Tuning a nanobody against a bacterial metal-binding protein

The target was a metal-binding protein from Pseudomonadota, possibly a single domain of a larger protein. The site combined a short helical stretch and the loop after it with nearby strands and their adjoining loops, and the binder was a 125-residue nanobody (VHH). All structures and binding effects described here were computed, and none was measured in a laboratory.

Target sequence: MTSRRSLMLGAAAAAALFPALGARATGPAITVHKDPSCGCCDGWVEHLRRAGFQVAVAEGDVQAAKHSLGVPEDLASCHTATVGGYVVEGHVPAHAITRLLAERPTIAGLAVPGMPAGSPGMEGGRPETYAVIAFAPAGRSTFGRYREARPA

Starting nanobody: QVQLVESGGGSVQAGGSLRLSCAASGQPISSLNFGWFRQAPGKEREGVAALFAGNGRAYYADSVKGRFTVSLDNAKNTVYLQMNSLKPEDTALYYCAATKNYFTWSGDDLDKMYWGQGTQVTVSA

The predicted pose of the binder on its target:
């Protein structure tokens, strides 16, 4: 059997095409729990998609999700997300999430309490500088400070 | 209602290992957030580990990182704390606690959790 050459050519052509098709979009996967009617949550989701995240939206009981994920009540915002084993609460900039995933600190997650003006999904007003809070069972710290979507 | 029963405590020499069990009844452990706590004589109770149902990720106090591991067995409705490389300062009464809500190891919500009665761990030099 001297047709190994034809098989190799056939295999090479087949291998080059298909498992990569529709394979991973480049960014990390993030699941977002939000109320269906939340407009600023949609703006935040779009911010993440523009930054390259693969966003899946789970609509339903957002409060139940926050409880099971261990979101502190006083840090709560309108939506809750998970990415890379971390919780991301509220209008956290994509830049902060990217840093979180690169550094992988031993924390539960990041939060932006409330809806600071100019944070991702809250564009249009007078932007304010806001803190991104790192939280864990042991306590909290400031992860970084931001204005609009960028470190301040 | 949730009831928690700890077991697996005992005496061990420094460098030894123990595995604590926290058997839960009344609710599936998959629906609960868990904390392991300890209290040495004359000391304040402190958090040791936490496990939140929504992501299954365990969190550890700095003093036990790399030595202690939390795991669970849904079929037995039981949470475990594997304690390796034990030191005399690990001597304490160990508690598990559970809730459907968030918690921190020092937050105001600790008194709302379901608590076990504790199991003693004694580590001799």
């Amino acid at each position: 059997m001297t047709s190994r050459r034809s098989l190799m050519l056939g295999a090479a052509a087949a291998a080059a095409l298909f498992p990569a098709l529709g394979a991973r979009a480049t960014g990390p996967a993030i699941t977002v729990h939000k109320d269906p009617s939340c407009g600023c949550c949609d703006g935040w989701v779009e911010h993440l998609r523009r930054a390259g995240f693969q966003v899946a939206v789970a609509e339903g009981d957002v409060q139940a999700a926050k409880h099971s994920l261990g979101v502190p009540e006083d840090l709560a915002s309108c939506h809750t997300a998970t990415v890379g084993g971390y919780v991301v609460e509220g209008h956290v900039p994509a830049h902060a999430i990217t840093r979180l995933l690169a550094e992988r600190p031993t924390i539960a997650g990041l939060a932006v309490p409330g809806m600071p003006a100019g944070s991702p999904g809250m564009e249009g007003g007078r932007p304010e500088t806001y803190a991104v809070i790192a939280f864990a069972p042991a306590g909290r710290s400031t992860f970084g400070r931001y204005r609009e979507a960028r470190p301040a | 209602q949730v009831q928690l029963v700890e077991s697996g405590g005992g005496s061990v020499q420094a460098g030894g290992s123990l595995r604590l069990s926290c058997a839960a009844s009344g609710q599936p452990i998959s629906s609960l957030n868990f904390g392991w706590f300890r209290q040495a004589p004359g000391k304040e109770r402190e958090g040791v580990a936490a496990l939140f149902a929504g992501n299954g990720r365990a969190y550890y106090a700095d003093s036990v990182k790399g030595r202690f591991t939390v795991s669970l067995d849904n079929a037995k409705n039981t949470v475990y704390l594997q304690m390796n490389s034990l030191k005399p300062e690990d001597t304490a009464l160990y508690y598990c606690a559970a809730t459907k809500n968030y918690f921190t190891w020092s937050g105001d919500d600790l008194d709302k959790m379901y608590w076990g009665q504790g199991t003693q761990v004694t580590v001799s030099a």

Numbering runs sequentially along each chain and follows no antibody scheme. In the starting model, the nanobody's CDR1 and CDR2 met the target around H67 to G70, with CDR2 extending to target G85, I107, A108 and P137. CDR3 covered target G70 to E73, P137 and A138. Each variant was built on the running best and compared with it, and all mutations were in the nanobody.

The first variant was N33->Y in CDR1, where the asparagine hydrogen-bonded to the backbone of target H67. Predicted binding was far weaker. No reliable complex emerged, so there were no new contacts to inspect. A small amide suits an exposed backbone group, and tyrosine was probably too large to take its place.

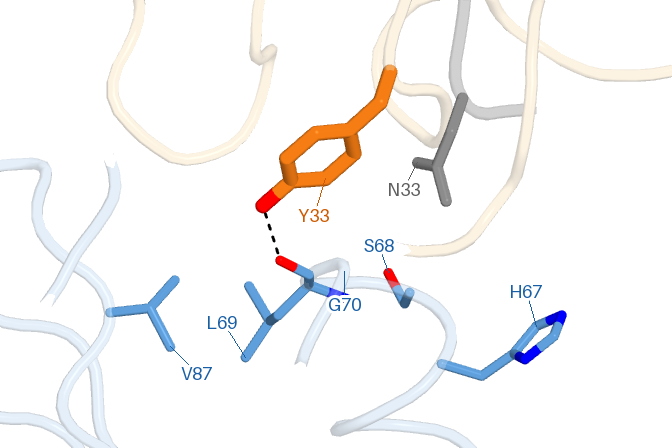
N33->Y near target H67, S68 and L69, with the old side chain in gray, the new one in orange and target residues in blue. Each close-up shows one of several predicted models, with close polar atoms joined by dashes; the text follows the consensus of the predictions, so the two can differ.

F52->L changed a CDR2 ring that lay against target L69, G70 and P137. This was expected to reduce affinity sharply. Leucine only grazed target A108, and the hydrogen bonds from binder N33 and A53 disappeared, despite new contacts from binder Y59 to target I107 and binder Y102 to target F135. The broad, flat ring likely bridged the two sides of the site in a way that leucine could not.

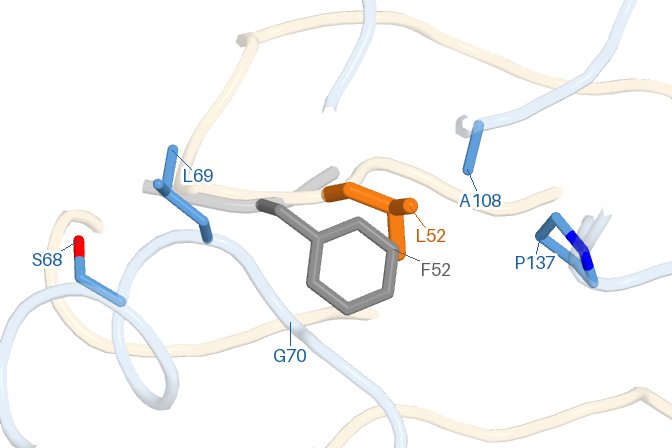
F52->L among target L69, G70, A108 and P137.

Next door, A53->L altered a residue whose backbone hydrogen-bonded to the backbone of target S68. Predicted binding fell a long way, and the nanobody had no convincing placement. Backbones must come close to bond, which may have left little room for a branched side chain.

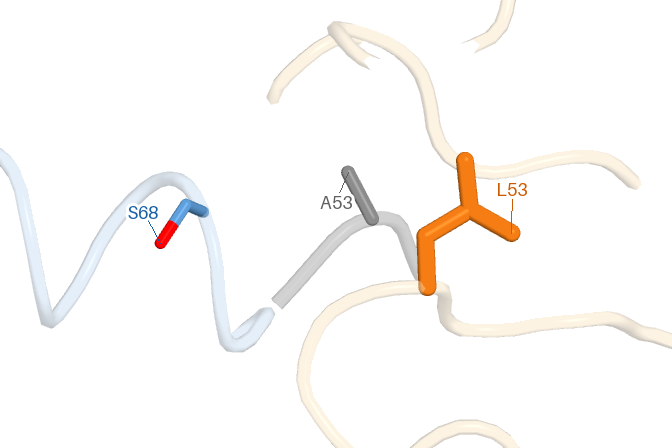
A53->L beside target S68.

In CDR3, N101->G removed a side chain from a position that only brushed target H67. Predicted binding was stronger, and this became the running best. Glycine kept the same faint contact, so the contacts did not explain the gain. Extra backbone freedom may have helped the loop settle.

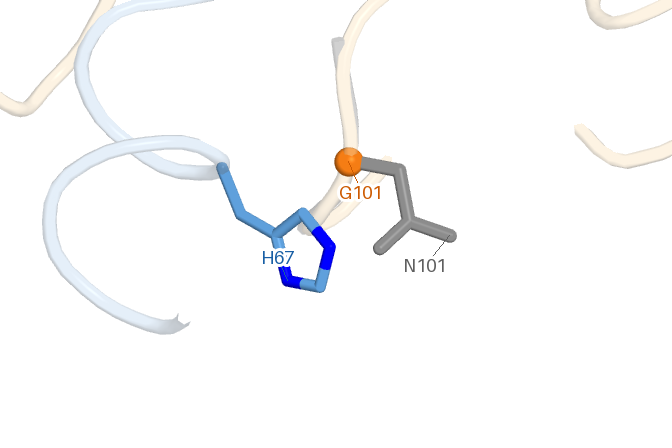
N101->G near target H67.

N33->E returned to the asparagine bonded to the backbone of target H67. The mutation was expected to reduce affinity greatly. The nanobody adopted a different pose, with the glutamate touching and hydrogen-bonding to target H95. Glutamate is longer, charged and unable to donate a hydrogen bond in its usual state, so it was probably a poor substitute at the original spot.

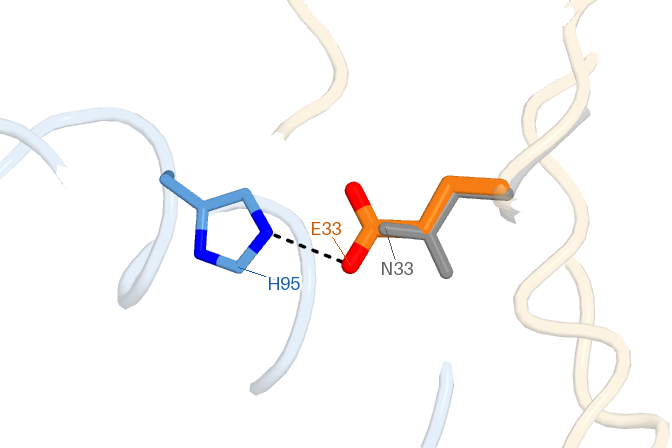
N33->E with target H95, the old binder laid onto the new pose.

A50->D/G54->K/G101->R placed charges at three small residues. A50 had rested on target P137, G54 had bonded backbone to backbone with target S68, and G101 had skimmed target H67. Predicted binding was much weaker, with no trustworthy pose. Charge or bulk in tight spaces was a plausible cause, but no single mutation could be blamed.

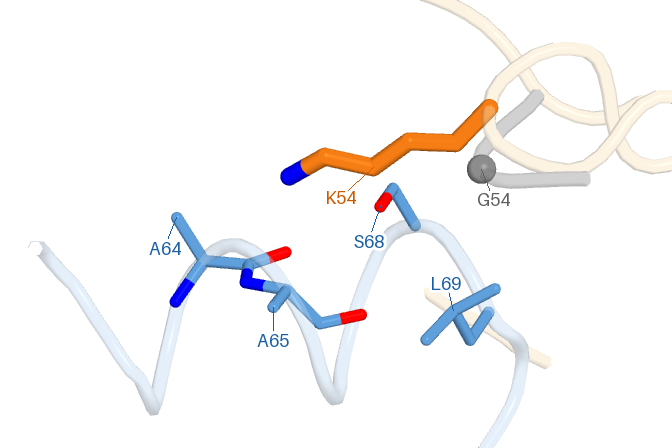
G54->K near target A64, A65, S68 and L69, the variant laid onto the earlier design's pose.

F52->Y/R57->A/Y102->T touched both CDR2 and CDR3. F52 had covered target L69, G70 and P137. R57 had leaned on target Y86 and bonded to the backbones of G85 and I107, while Y102 had run along target G70 to E73. The combination was expected to reduce affinity. Y52 lost L69, A57 made no lasting contact, and T102 lost E73. The bond from binder A53 and the contact between binder Y59 and target I107 also went. The thinner interface likely accounted for the drop, though each mutation's share was unknown.

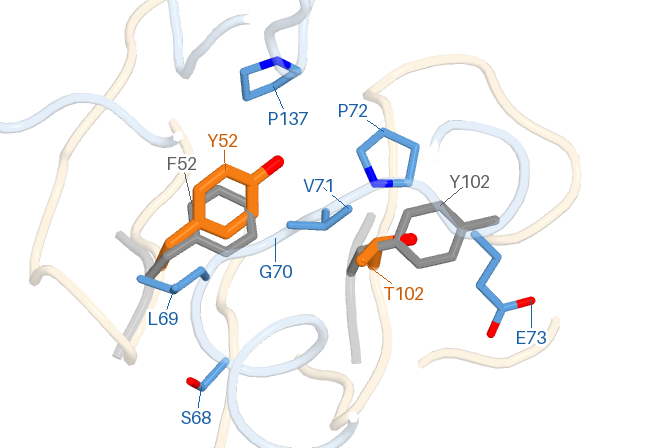
Y102->T and F52->Y with target L69 to E73 and P137.

Y102->F removed only the hydroxyl from the ring lying along target G70 to E73. Predicted binding weakened. The phenylalanine gave up E73 and reached target F135 and A136, while in CDR2 the bond from A53 to target S68, the bond from R57 to target G85 and the contact from N55 to target L69 were lost. In this background, the shifted ring may have unsettled CDR2.

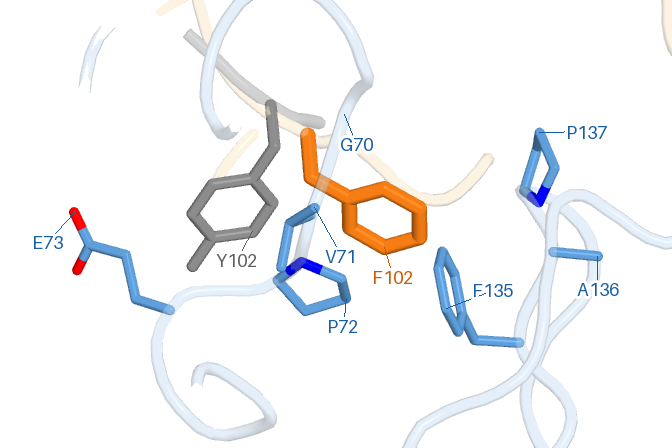
Y102->F between target G70 to E73 and F135 to P137.

A53->G/Y102->F/T104->S paired that ring change with trimming A53, the backbone partner of target S68, and T104, which sat against target P137. Predicted binding was essentially unchanged, and the running best stayed. G53 kept only a light touch on S68, F102 traded E73 for A136, and S104 held P137. Since Y102->F alone had cost something, one or both companions apparently compensated.

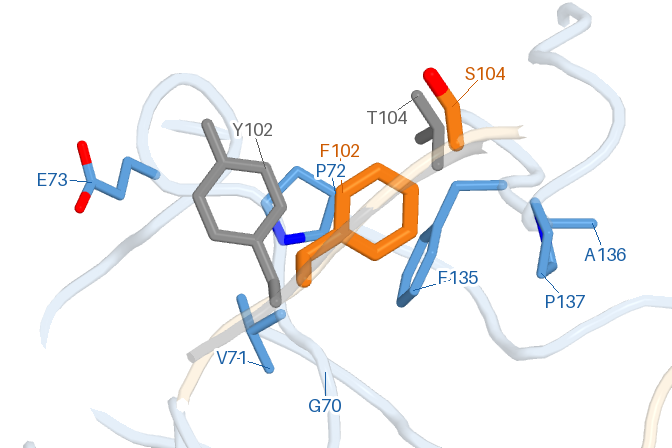
Y102->F and T104->S with target G70 to E73 and F135 to P137.

In F52->L/N55->V/G101->V, the old residues were the ring over target L69, G70 and P137, an asparagine that met target L69 and bonded to the G85 backbone, and the glycine near target H67. A large loss of affinity was predicted. L52 retained only P137, and both valines made glancing contacts. The bonds from binder N33 and A53 vanished, and binder Y102 exchanged target V71 for A136. F52->L had been damaging alone and might have sufficed, but valine also could not replace the N55 side chain as a hydrogen-bond partner.

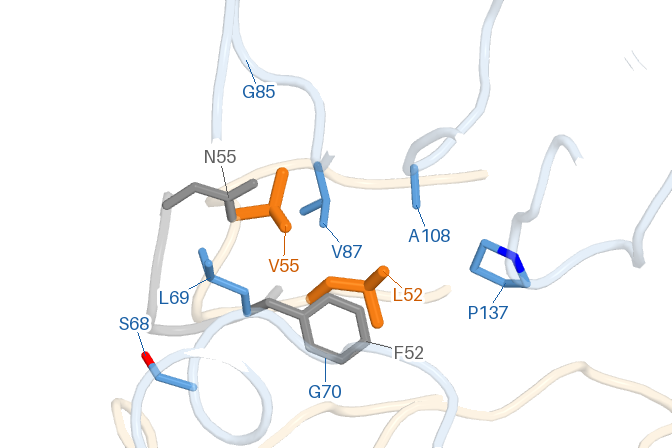
F52->L and N55->V with target L69, G70, G85, V87 and P137.

G54->R changed just the glycine bonded to the backbone of target S68. Predicted binding was far weaker, and modelling gave no dependable complex. As with the earlier variant carrying lysine here, a long side chain may have crowded the target helix or strained a turn that favored glycine.

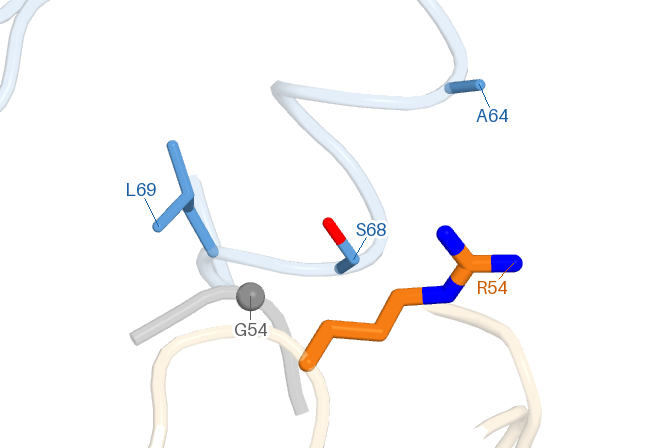
G54->R near target A64, S68 and L69, the variant laid onto the earlier design's pose.

Y59->S shrank a CDR2 residue that covered target I107, A108 and P137. It was expected to reduce affinity severely. The binding mode became uncertain, probably because a small polar side chain left this nonpolar patch uncovered.

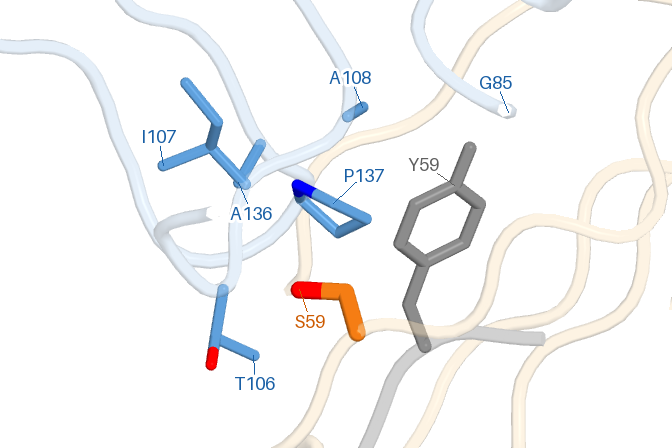
Y59->S facing target I107, A108 and P137.

T104->S, now by itself, took a methyl group from the CDR3 residue resting on target P137. This was expected to enhance affinity, and it joined N101->G in the running best. Serine still contacted P137, so the contacts offered no explanation. A slightly easier fit beside the proline was one possibility, and the gain may have been what offset Y102->F earlier.

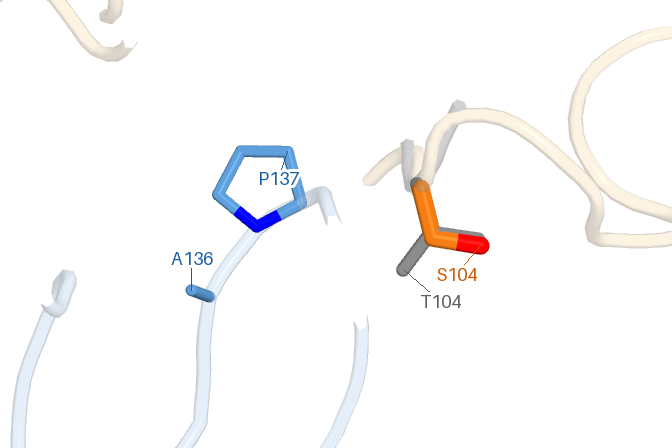
T104->S beside target A136 and P137.

S31->T added a methyl group to a CDR1 residue with no consistent target contact. Predicted binding stayed about level, and the mutation was not kept. Threonine did not engage the target either, which likely explained the indifference.

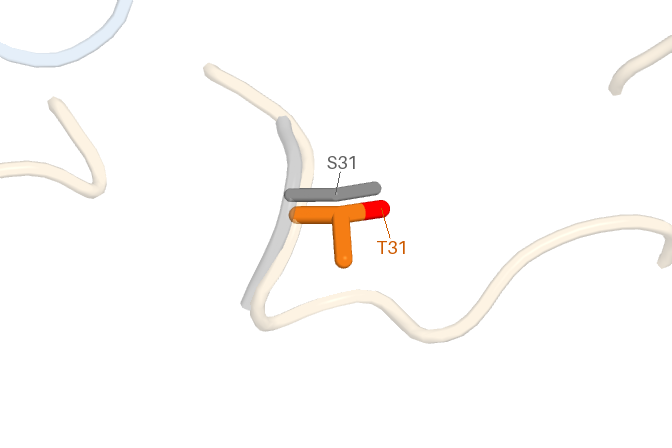
S31->T, with no target residue close enough to be drawn.

S31->L/N33->R/A53->G combined that noncontacting position with the residues bonded to target H67 and S68. Predicted binding dropped steeply, leaving no credible docked arrangement. N33->R was the natural suspect, given the other replacements of N33, but it was never tested alone.

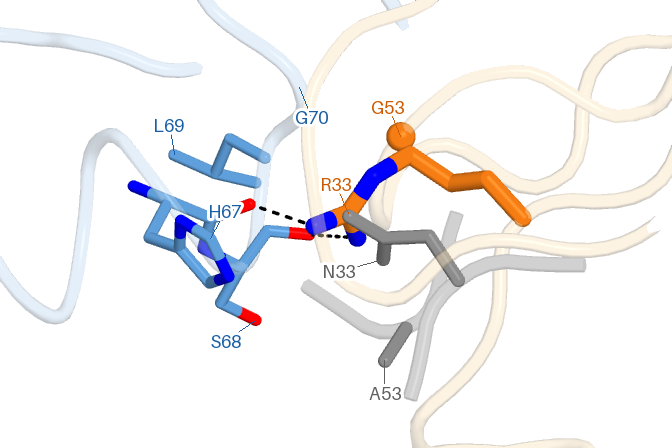
N33->R and A53->G near target H67 to G70.

Y59->V/Y102->F/F103->I replaced three aromatic residues. Y59 had covered target I107, A108 and P137, Y102 now lay along target G70 to P72, and F103 had only grazed target P137. Predicted binding was stronger, making this the running best. V59 kept A108 and P137, and I103 remained peripheral. F102 let go of V71 but spanned from G70 and P72 to F135, A136 and P137. Binder R57 lost its bond to target G85, and binder S104 its contact with P137. Valine, unlike serine, presumably preserved enough nonpolar cover, and the wider reach of F102 may have helped. Still, Y102->F alone had lowered predicted affinity in an earlier background, so the credit belonged to the set.

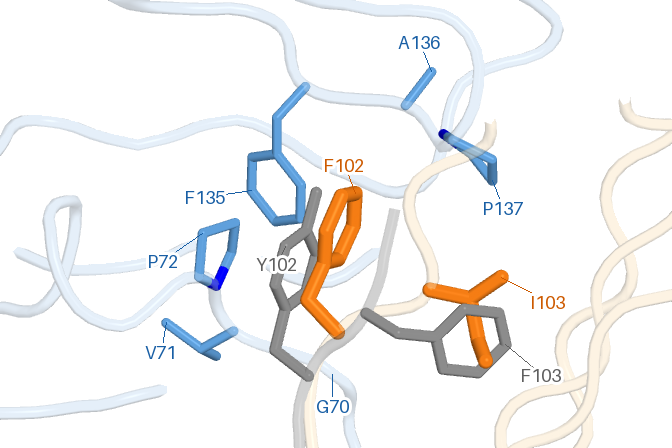
Y102->F and F103->I with target G70 to P72 and F135 to P137.

That design was the best overall. It carried Y59->V/N101->G/Y102->F/F103->I/T104->S, its interface was modelled with confidence, and its predicted binding was far stronger than that of the starting nanobody.

Final nanobody: QVQLVESGGGSVQAGGSLRLSCAASGQPISSLNFGWFRQAPGKEREGVAALFAGNGRAVYADSVKGRFTVSLDNAKNTVYLQMNSLKPEDTALYYCAATKGFISWSGDDLDKMYWGQGTQVTVSA

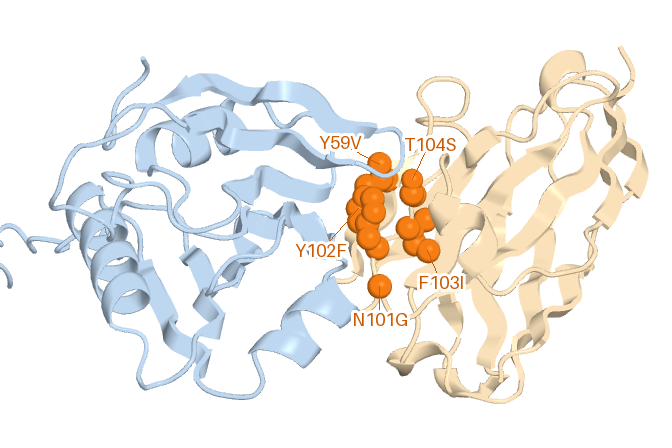
The whole final complex, with the target in pale blue, the binder in pale orange and the side chains that differ from the start as orange spheres.

The predictions favored a binder that surrounded target P137 with nonpolar surface and hydrogen-bonded to exposed target backbone. Binder A50, F52, V59, F102 and W105 all met P137, with rings at 52 and 102 bridging across to target G70. The backbone bonds ran from binder N33 to H67, G54 to S68, N55 to G85, R57 to I107 and W105 to P137. Positions 50, 55 and 57 were only changed in combinations, and 105 never, so their roles rested mainly on modelled contacts.

The preferred side chains were asparagine at 33, phenylalanine at 52, a small residue at 53, glycine at 54 and 101, and serine at 104. Position 59 appeared to need nonpolar bulk, and the choice of ring at 102 depended on its context. The predictions argued against larger or charged residues at 33 and 54, leucine at 52 or 53, and a small polar residue at 59.